Student: What surface does this nanobody cover? The target is a grapevine (Vitis) glutaredoxin domain-containing protein: MKCGITLTLFVLTASLCLPSSAAADHSSSDAAADFVKKTISSHKIAIFSKSYCPYCKRAKAVFKELNQVPYVVELDQREDGWNIQDALSGMVGRRTVPQVFINGKHIGGSDDTVEAYQSGDLAKLLGIAEEDSDDL

The starting nanobody is: QVQLQESGGGLVQPGGSLRLSCAASGDVSSIFQIGWYRQSPGKQRELVATIFRSGSTNHVYSVKGRFTISRENAKNAWYLQMNSLKPEDTGVYYCHAELLSGSSSWGQGTQVTVSS

This is the structural model for those sequences.
């Protein structure tokens, strides 16, 4: 049907070109939380990291020493890195990096990882500890 | 396995304090970390605080500075000291143990109610 008021539609069409606010809130935070959950569940070792952070490099070095290859998410190299870090902080209560997960379990940050390595707990959590489980 | 029993919940006025206790029995030497979780009415269970075997602790932002997780090794017990309680802290508080074996254990929960 034809409208009889063309001038009104012209003004309203300019006003109706503001759809930007509706898309950002809920879907981007849900997507980041889903990404964190999938990453943690899909990999034996997951590290949420920033590429230049010395503490992150230390945590990675622990796994290198154990001949383990972690799945590393470099938050500073992703456009959604801030959203991922925010979602992660809500889950673990820390906003710092690194955050380390093994078999879906939160191990902690760099100092926690180093201490678990030094105590032998990390090797047990990874299932690579030498133990008297062989009955041969 | 590990069995966990919480205690210390109750009714308290806003601004008050409670100390929750979590007593562990069974294979307690296998506990890698203890966490406190809470479930508010109509919401999912959420992390409150964690303590690792190392003694390192972590507290979620909403309770940082008000709640303190701690442990007493001689008693195989962990605590959540809750100060400056607010009505939004109301819920069922659960103790949770992650074990070196990869398994975990939950307590039955203790009710905390903050109201005037």
């Amino acid at each position: 049907m034809k409208c009889g008021i063309t001038l009104t539609l012209f003004v309203l069409t300019a006003s109706l070109c503001l759809p930007s606010s509706a898309a950002a809130d809920h879907s981007s935070s849900d997507a980041a939380a889903d990404f964190v959950k999938k990453t943690i569940s899909s990999h034996k070792i997951a590290i949420f990291s920033k590429s230049y952070c010395p503490y992150c490099k230390r945590a990675k070095a622990v796994f290198k020493e154990l001949n383990q290859v972690p799945y590393v998410v470099e938050l500073d190299q992703r456009e959604d890195g801030w959203n991922i870090q925010d979602a992660l902080s809500g889950m673990v209560g820390r906003r710092t990096v690194p955050q380390v997960f093994i078999n879906g379990k939160h191990i902690g940050g760099s100092d926690d990882t180093v201490e678990a390595y030094q105590s032998g707990d990390l090797a047990k959590l990874l299932g690579i500890a030498e133990e008297d489980s062989d009955d041969l | 396995q590990v069995q966990l029993q919480e205690s210390g919940g109750g009714l308290v006025q806003p601004g008050g304090s409670l100390r929750l206790s979590c007593a562990a029995s069974g294979d307690v030497s296998s506990i890698f970390q203890i966490g406190w979780y809470r479930q508010s009415p109509g919401k999912q269970r959420e992390l409150v605080a964690t303590i690792f075997r190392s003694g390192s602790t972590n507290h979620v932002y909403s309770v940082k500075g008000r709640f303190t997780i701690s442990r007493e090794n001689a008693k195989n017990a962990w605590y959540l000291q809750m100060n400056s309680l607010k009505p939004e802290d109301t819920g069922v508080y659960y103790c949770h143990a992650e074990l070196l074996s990869g398994s975990s254990s939950w307590g039955q929960g203790t009710q905390v109610t903050v109201s005037s």

Tutor: It covers a patch of strands with neighboring helices and loops. Structures and outcomes alike come from computer prediction, not laboratory measurement. Numbering is sequential along each chain, without an antibody scheme. Every swap is made in the incumbent, the best binder so far.

Student: What does Thr57Asp/Asn58Lys/His59Arg do in CDR2?

Tutor: It scores far below the start, with no reliable placement. Thr57 and Asn58 originally hydrogen-bond to target Arg94, and Asn58 also to the target's Val92 backbone. New positive charges near that arginine may be unwelcome.

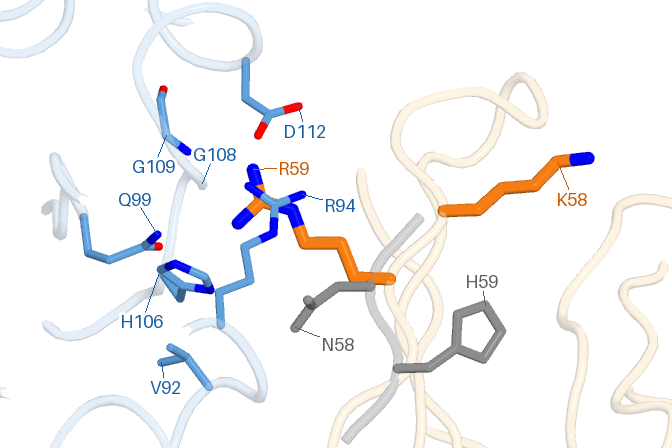
Asn58Lys/His59Arg is overlaid on the earlier pose near target Val92 and Arg94, with old side chains gray, new ones orange and target residues blue. Only one of the repeated predictions is pictured each time, with dashes for its possible hydrogen bonds; the description keeps to bonds found in a majority of the models.

Student: And Gly102Leu/Ser104Gln in CDR3?

Tutor: This design scores below the start. Gly102's backbone hydrogen-bonds to target Lys105, while Ser104 has no steady partner. The new pose is uncertain, so contacts cannot explain the drop.

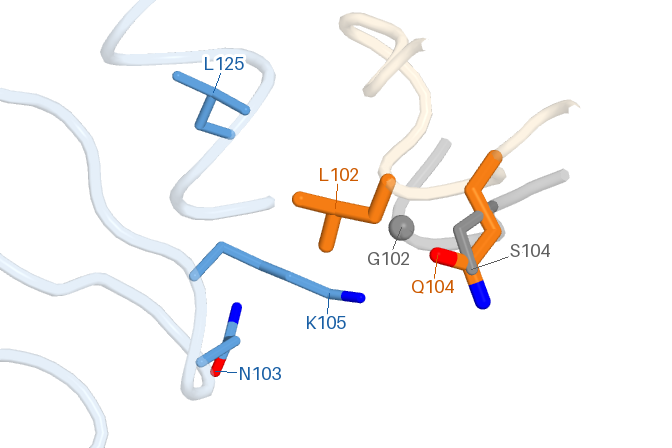
Gly102Leu/Ser104Gln appears with target Asn103, Lys105 and Leu125.

Student: What about Ser56Arg/Glu98Leu/Ser104Gln?

Tutor: It scores far above the start and becomes the incumbent. In CDR2, Ser56's hydrogen bond to target Asp112 gives way to salt bridges from Arg56 to the acidic cluster of Asp111, Asp112 and Glu115. Leu98 rests against target Lys105, as the glutamate does, and Gln104 hydrogen-bonds to that lysine, though Thr57 loses its bond. Charge pairing probably helps, but no swap is isolated.

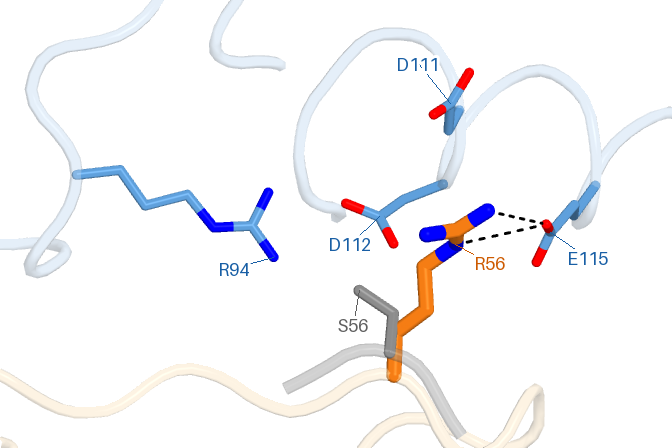
Ser56Arg is shown with target Asp111, Asp112 and Glu115.

Student: How does Arg56Glu/Gln104Asn fare?

Tutor: Far below the incumbent, without a dependable pose. Glutamate would face the acids that pair with Arg56, suggesting repulsion, and the shorter Asn104 may not reach target Lys105.

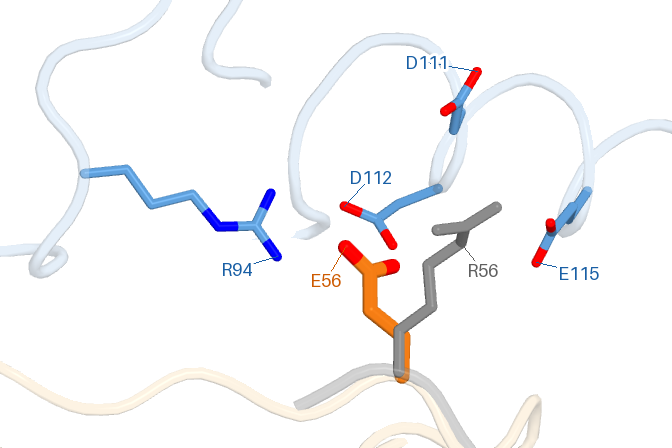
Arg56Glu is overlaid on the earlier pose beside target Asp111, Asp112 and Glu115.

Student: And Phe32Leu/Arg53His/Asn58Phe?

Tutor: That scores far below, and its placement is unclear. Phe32 in CDR1 nestles against target Ile107, Ala116 and Leu125, while Arg53 forms a salt bridge with target Asp121. The swaps plausibly shrink that hydrophobic contact, weaken the charge pair and remove Asn58's hydrogen bonds.

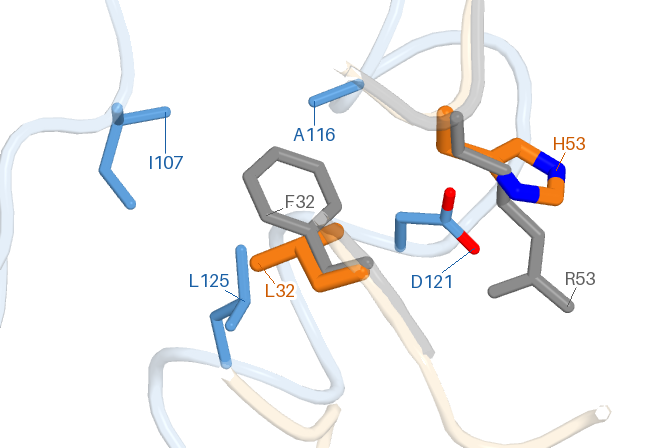
Phe32Leu/Arg53His is laid onto the earlier pose near target Ile107, Asp121 and Leu125.

Student: What comes of Gln33Val/Phe52Tyr?

Tutor: It scores above the incumbent and replaces it. Tyr52 keeps phenylalanine's contact with target Ile107 and adds hydrogen bonds to that residue's backbone and to target Arg94. Val33 gives up glutamine's bond to the target's His106 backbone. The new hydroxyl seems the likelier contributor, though the swaps come together.

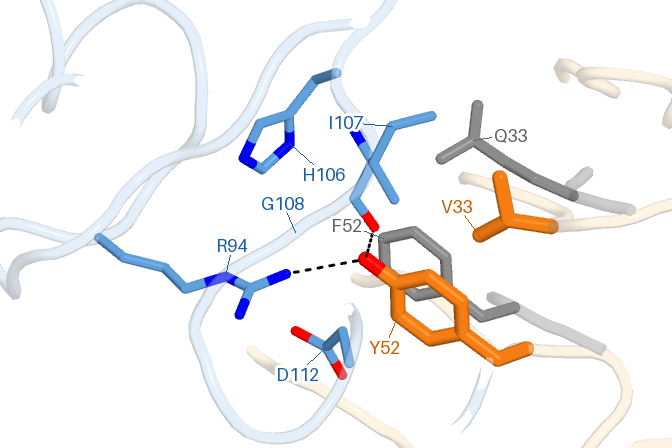
Gln33Val/Phe52Tyr appears with target Arg94, His106 and Ile107.

Student: How about Phe32Asn/Tyr52Phe/Gly102Ala?

Tutor: It scores far below, with no trustworthy pose. Gly102 only grazes target Lys105, so the likelier costs are losing Tyr52's hydroxyl and offering a small polar Asn32 to a hydrophobic patch.

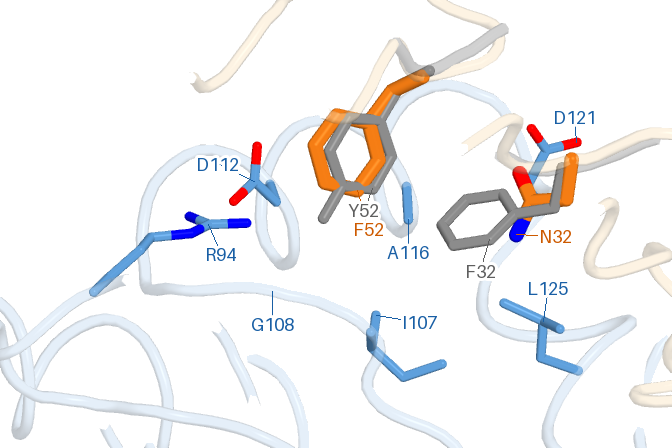
Phe32Asn/Tyr52Phe is overlaid on the earlier pose near target Arg94, Ile107 and Leu125.

Student: And Ser54Phe/Gln104His?

Tutor: This one also scores far below. Phe54 lies against target Glu115 and Ser119 but lacks serine's hydrogen bond to Glu115, while His104 stays against target Lys105. Tyr52 trades its bond to the target's Ile107 backbone for one to His106. Bulk at binder position 54 may disturb CDR2's fit.

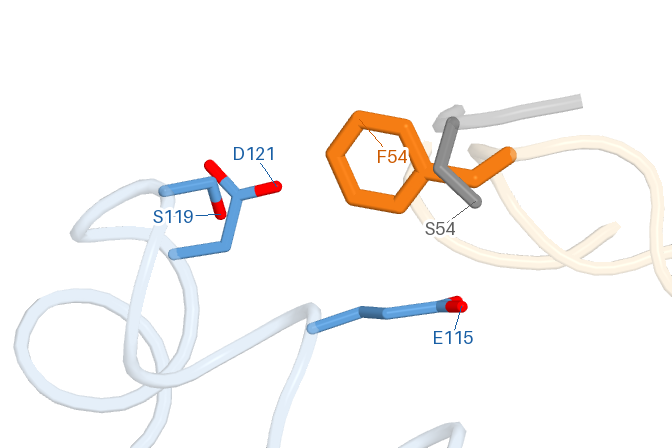
Ser54Phe is shown with target Glu115, Ser119 and Asp121.

Student: What does Leu98Asp/Gln104Trp give?

Tutor: A design that scores far below the incumbent and cannot be placed reliably. Both original side chains lean on target Lys105. Aspartate might seem a natural partner for lysine, but it offers little nonpolar surface, and tryptophan may crowd the site.

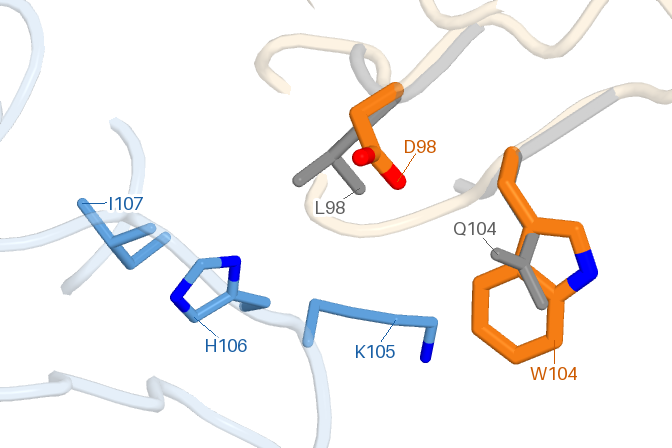
Leu98Asp/Gln104Trp is laid onto the earlier pose by target Lys105, His106 and Ile107.

Student: And Tyr52Thr/Leu99Phe/Gly102Ser?

Tutor: It scores far below. Thr52 merely skims target Asp112 and Glu115, losing tyrosine's packing and hydrogen bonds, which is probably the main cost. Phe99, like leucine, hardly reaches target Leu125. Ser102 gains a hydrogen bond to target Asn103, while Gln104 leaves target Lys105.

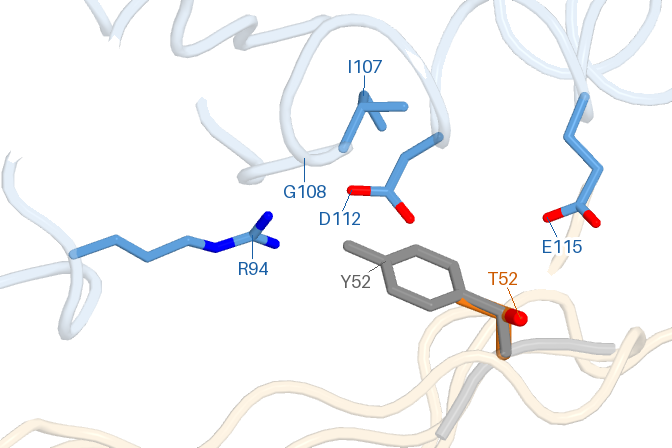
Tyr52Thr appears with target Arg94, Ile107 and Asp112.

Student: Where does Asn58Met/Leu99Val land?

Tutor: Far below the incumbent, its pose unresolved. Asn58 sits against target Arg94, which may prefer a compact polar neighbor. Leu99 has little target contact, so any effect there might involve loop shape.

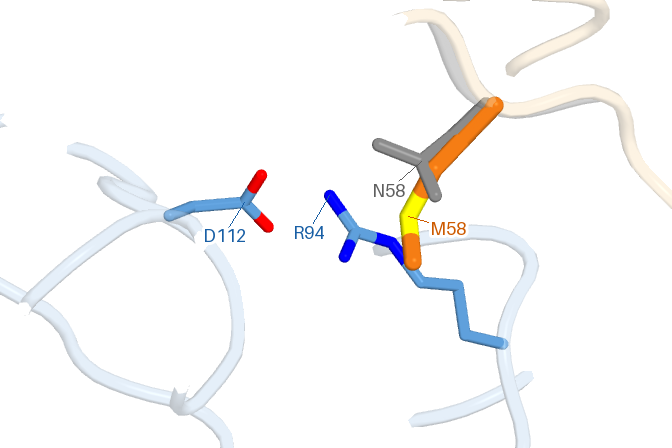
Asn58Met is overlaid on the earlier pose near target Arg94 and Asp112.

Student: What about Leu100Arg/Gly102Asp?

Tutor: It scores far below, again without a dependable placement. Leu100 lies against target Asp121, Lys124 and Leu125. Although that surface carries charges, it may favor nonpolar packing from CDR3 over added charge.

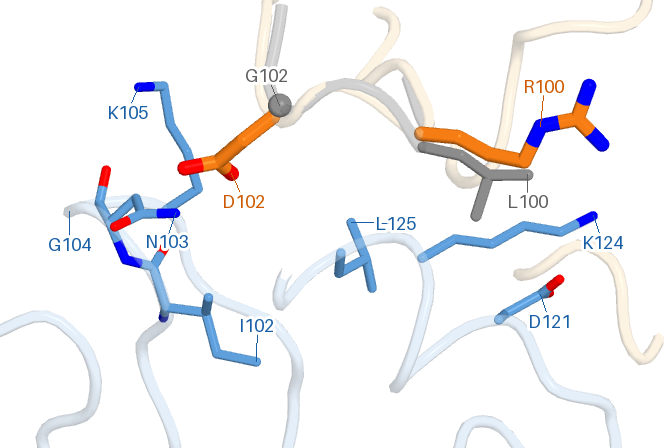
Leu100Arg/Gly102Asp is laid onto the earlier pose near target Lys105, Asp121, Lys124 and Leu125.

Student: And Arg53Lys/Gly102Leu?

Tutor: This design scores above the incumbent and takes over. Lys53 preserves the salt bridge to target Asp121, though Phe32 loses contact with that residue. Where glycine only brushes the target, Leu102 fits against its Ile102, Asn103, Lys105 and Leu125, plausibly supplying the gain. Yet the same leucine, with Ser104Gln on the starting binder, scores below the start, so context appears to matter.

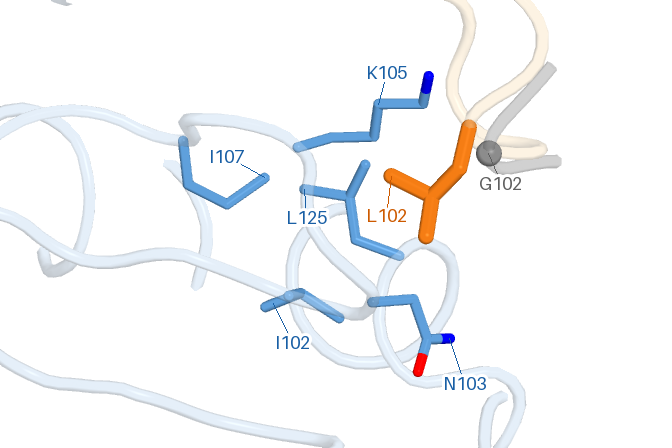
Gly102Leu is shown with target Ile102, Asn103, Lys105 and Leu125.

Student: How does Phe32Gln/Leu100Val do?

Tutor: It scores far below, with an uncertain pose. Phe32 and Leu100 both meet target Leu125, and a polar glutamine and shorter valine probably cover that hydrophobic area poorly.

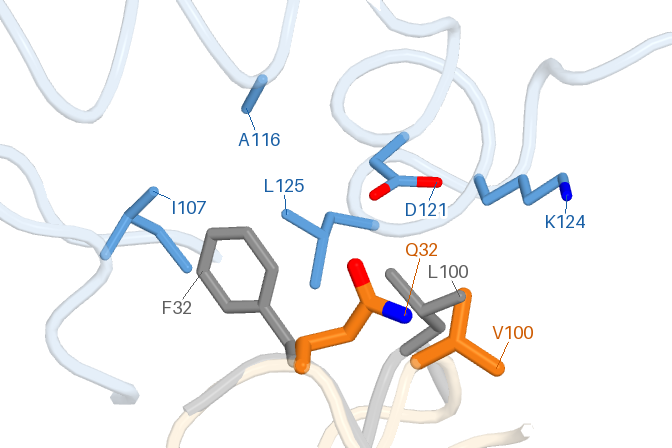
Phe32Gln/Leu100Val is overlaid on the earlier pose near target Ile107, Lys124 and Leu125.

Student: What happens with Tyr52Phe/Arg56Ser?

Tutor: Restoring these starting residues scores far below the incumbent. Phe52 still touches target Ile107 but lacks tyrosine's hydrogen bonds, and Ser56 offers a hydrogen bond to target Asp112 in place of salt bridges. The pose shifts, and Ser54 loses its bond to target Glu115. This supports a role for CDR2's polar network without separating the swaps.

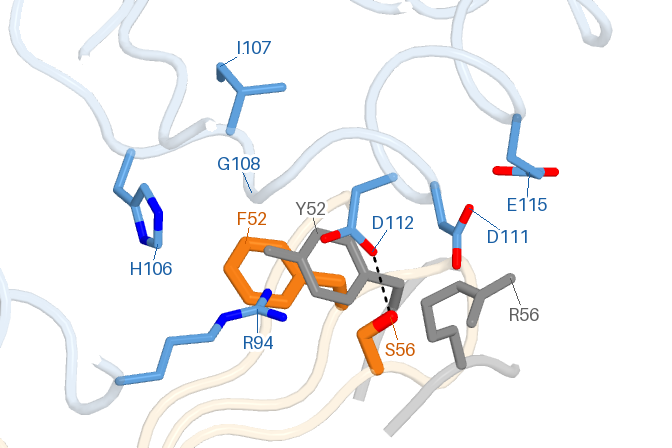
Tyr52Phe/Arg56Ser appears with target Arg94, Ile107, Asp112 and Glu115.

Student: And Phe32Tyr/Arg56Gly?

Tutor: It scores far below. Tyr32 stays against target Ile107 and Leu125 and hydrogen-bonds to the Ile107 backbone, but Gly56 cannot form salt bridges. Tyr52 exchanges its hydrogen bonds for one to target His106, and Ser54 loses its own. Both the missing charge and the added hydroxyl could contribute.

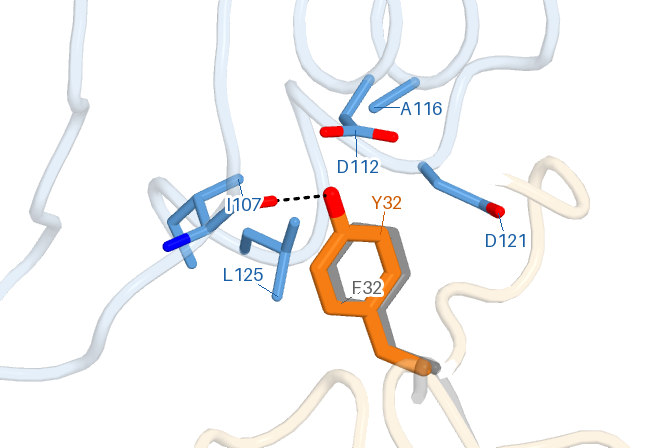
Phe32Tyr is shown with target Ile107, Ala116 and Leu125.

Student: Which design is best overall?

Tutor: The one carrying Gln33Val/Phe52Tyr/Arg53Lys/Ser56Arg/Glu98Leu/Gly102Leu/Ser104Gln. It scores far above the start, with a confidently predicted interface. Its sequence is: QVQLQESGGGLVQPGGSLRLSCAASGDVSSIFVIGWYRQSPGKQRELVATIYKSGRTNHVYSVKGRFTISRENAKNAWYLQMNSLKPEDTGVYYCHALLLSLSQSWGQGTQVTVSS

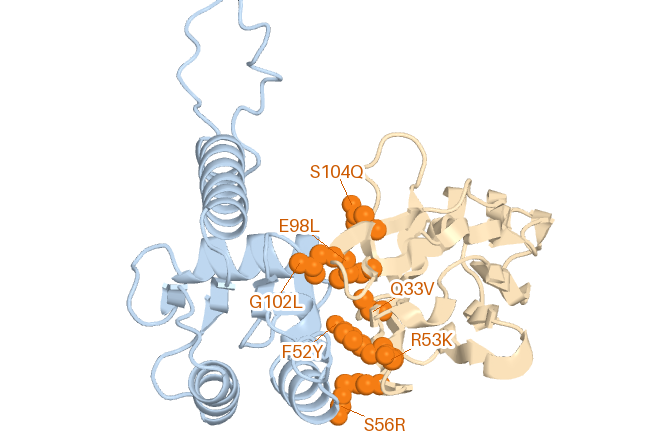
The final complex shows the target in pale blue and the binder in pale orange, with side chains that differ from the start as orange spheres.

Student: So what does this target want from a binder?

Tutor: The predictions favor a polar CDR2: Arg56 facing target Asp111, Asp112 and Glu115, a positive residue at 53 for target Asp121, and Tyr52 bonding to target Arg94 and the Ile107 backbone, with small polar Ser54 and Asn58 alongside. They also favor hydrophobic cover from Phe32 and leucines at 98, 100 and 102, over the target's Lys105, Ile107 and Leu125.

They disfavor designs that remove or reverse the charge at binder position 56, lose the hydroxyl or ring at 52, replace Phe32, put bulky nonpolar groups at 54 or 58, or add charge at those CDR3 positions. Because the swaps always come in groups, each single-position preference remains an inference.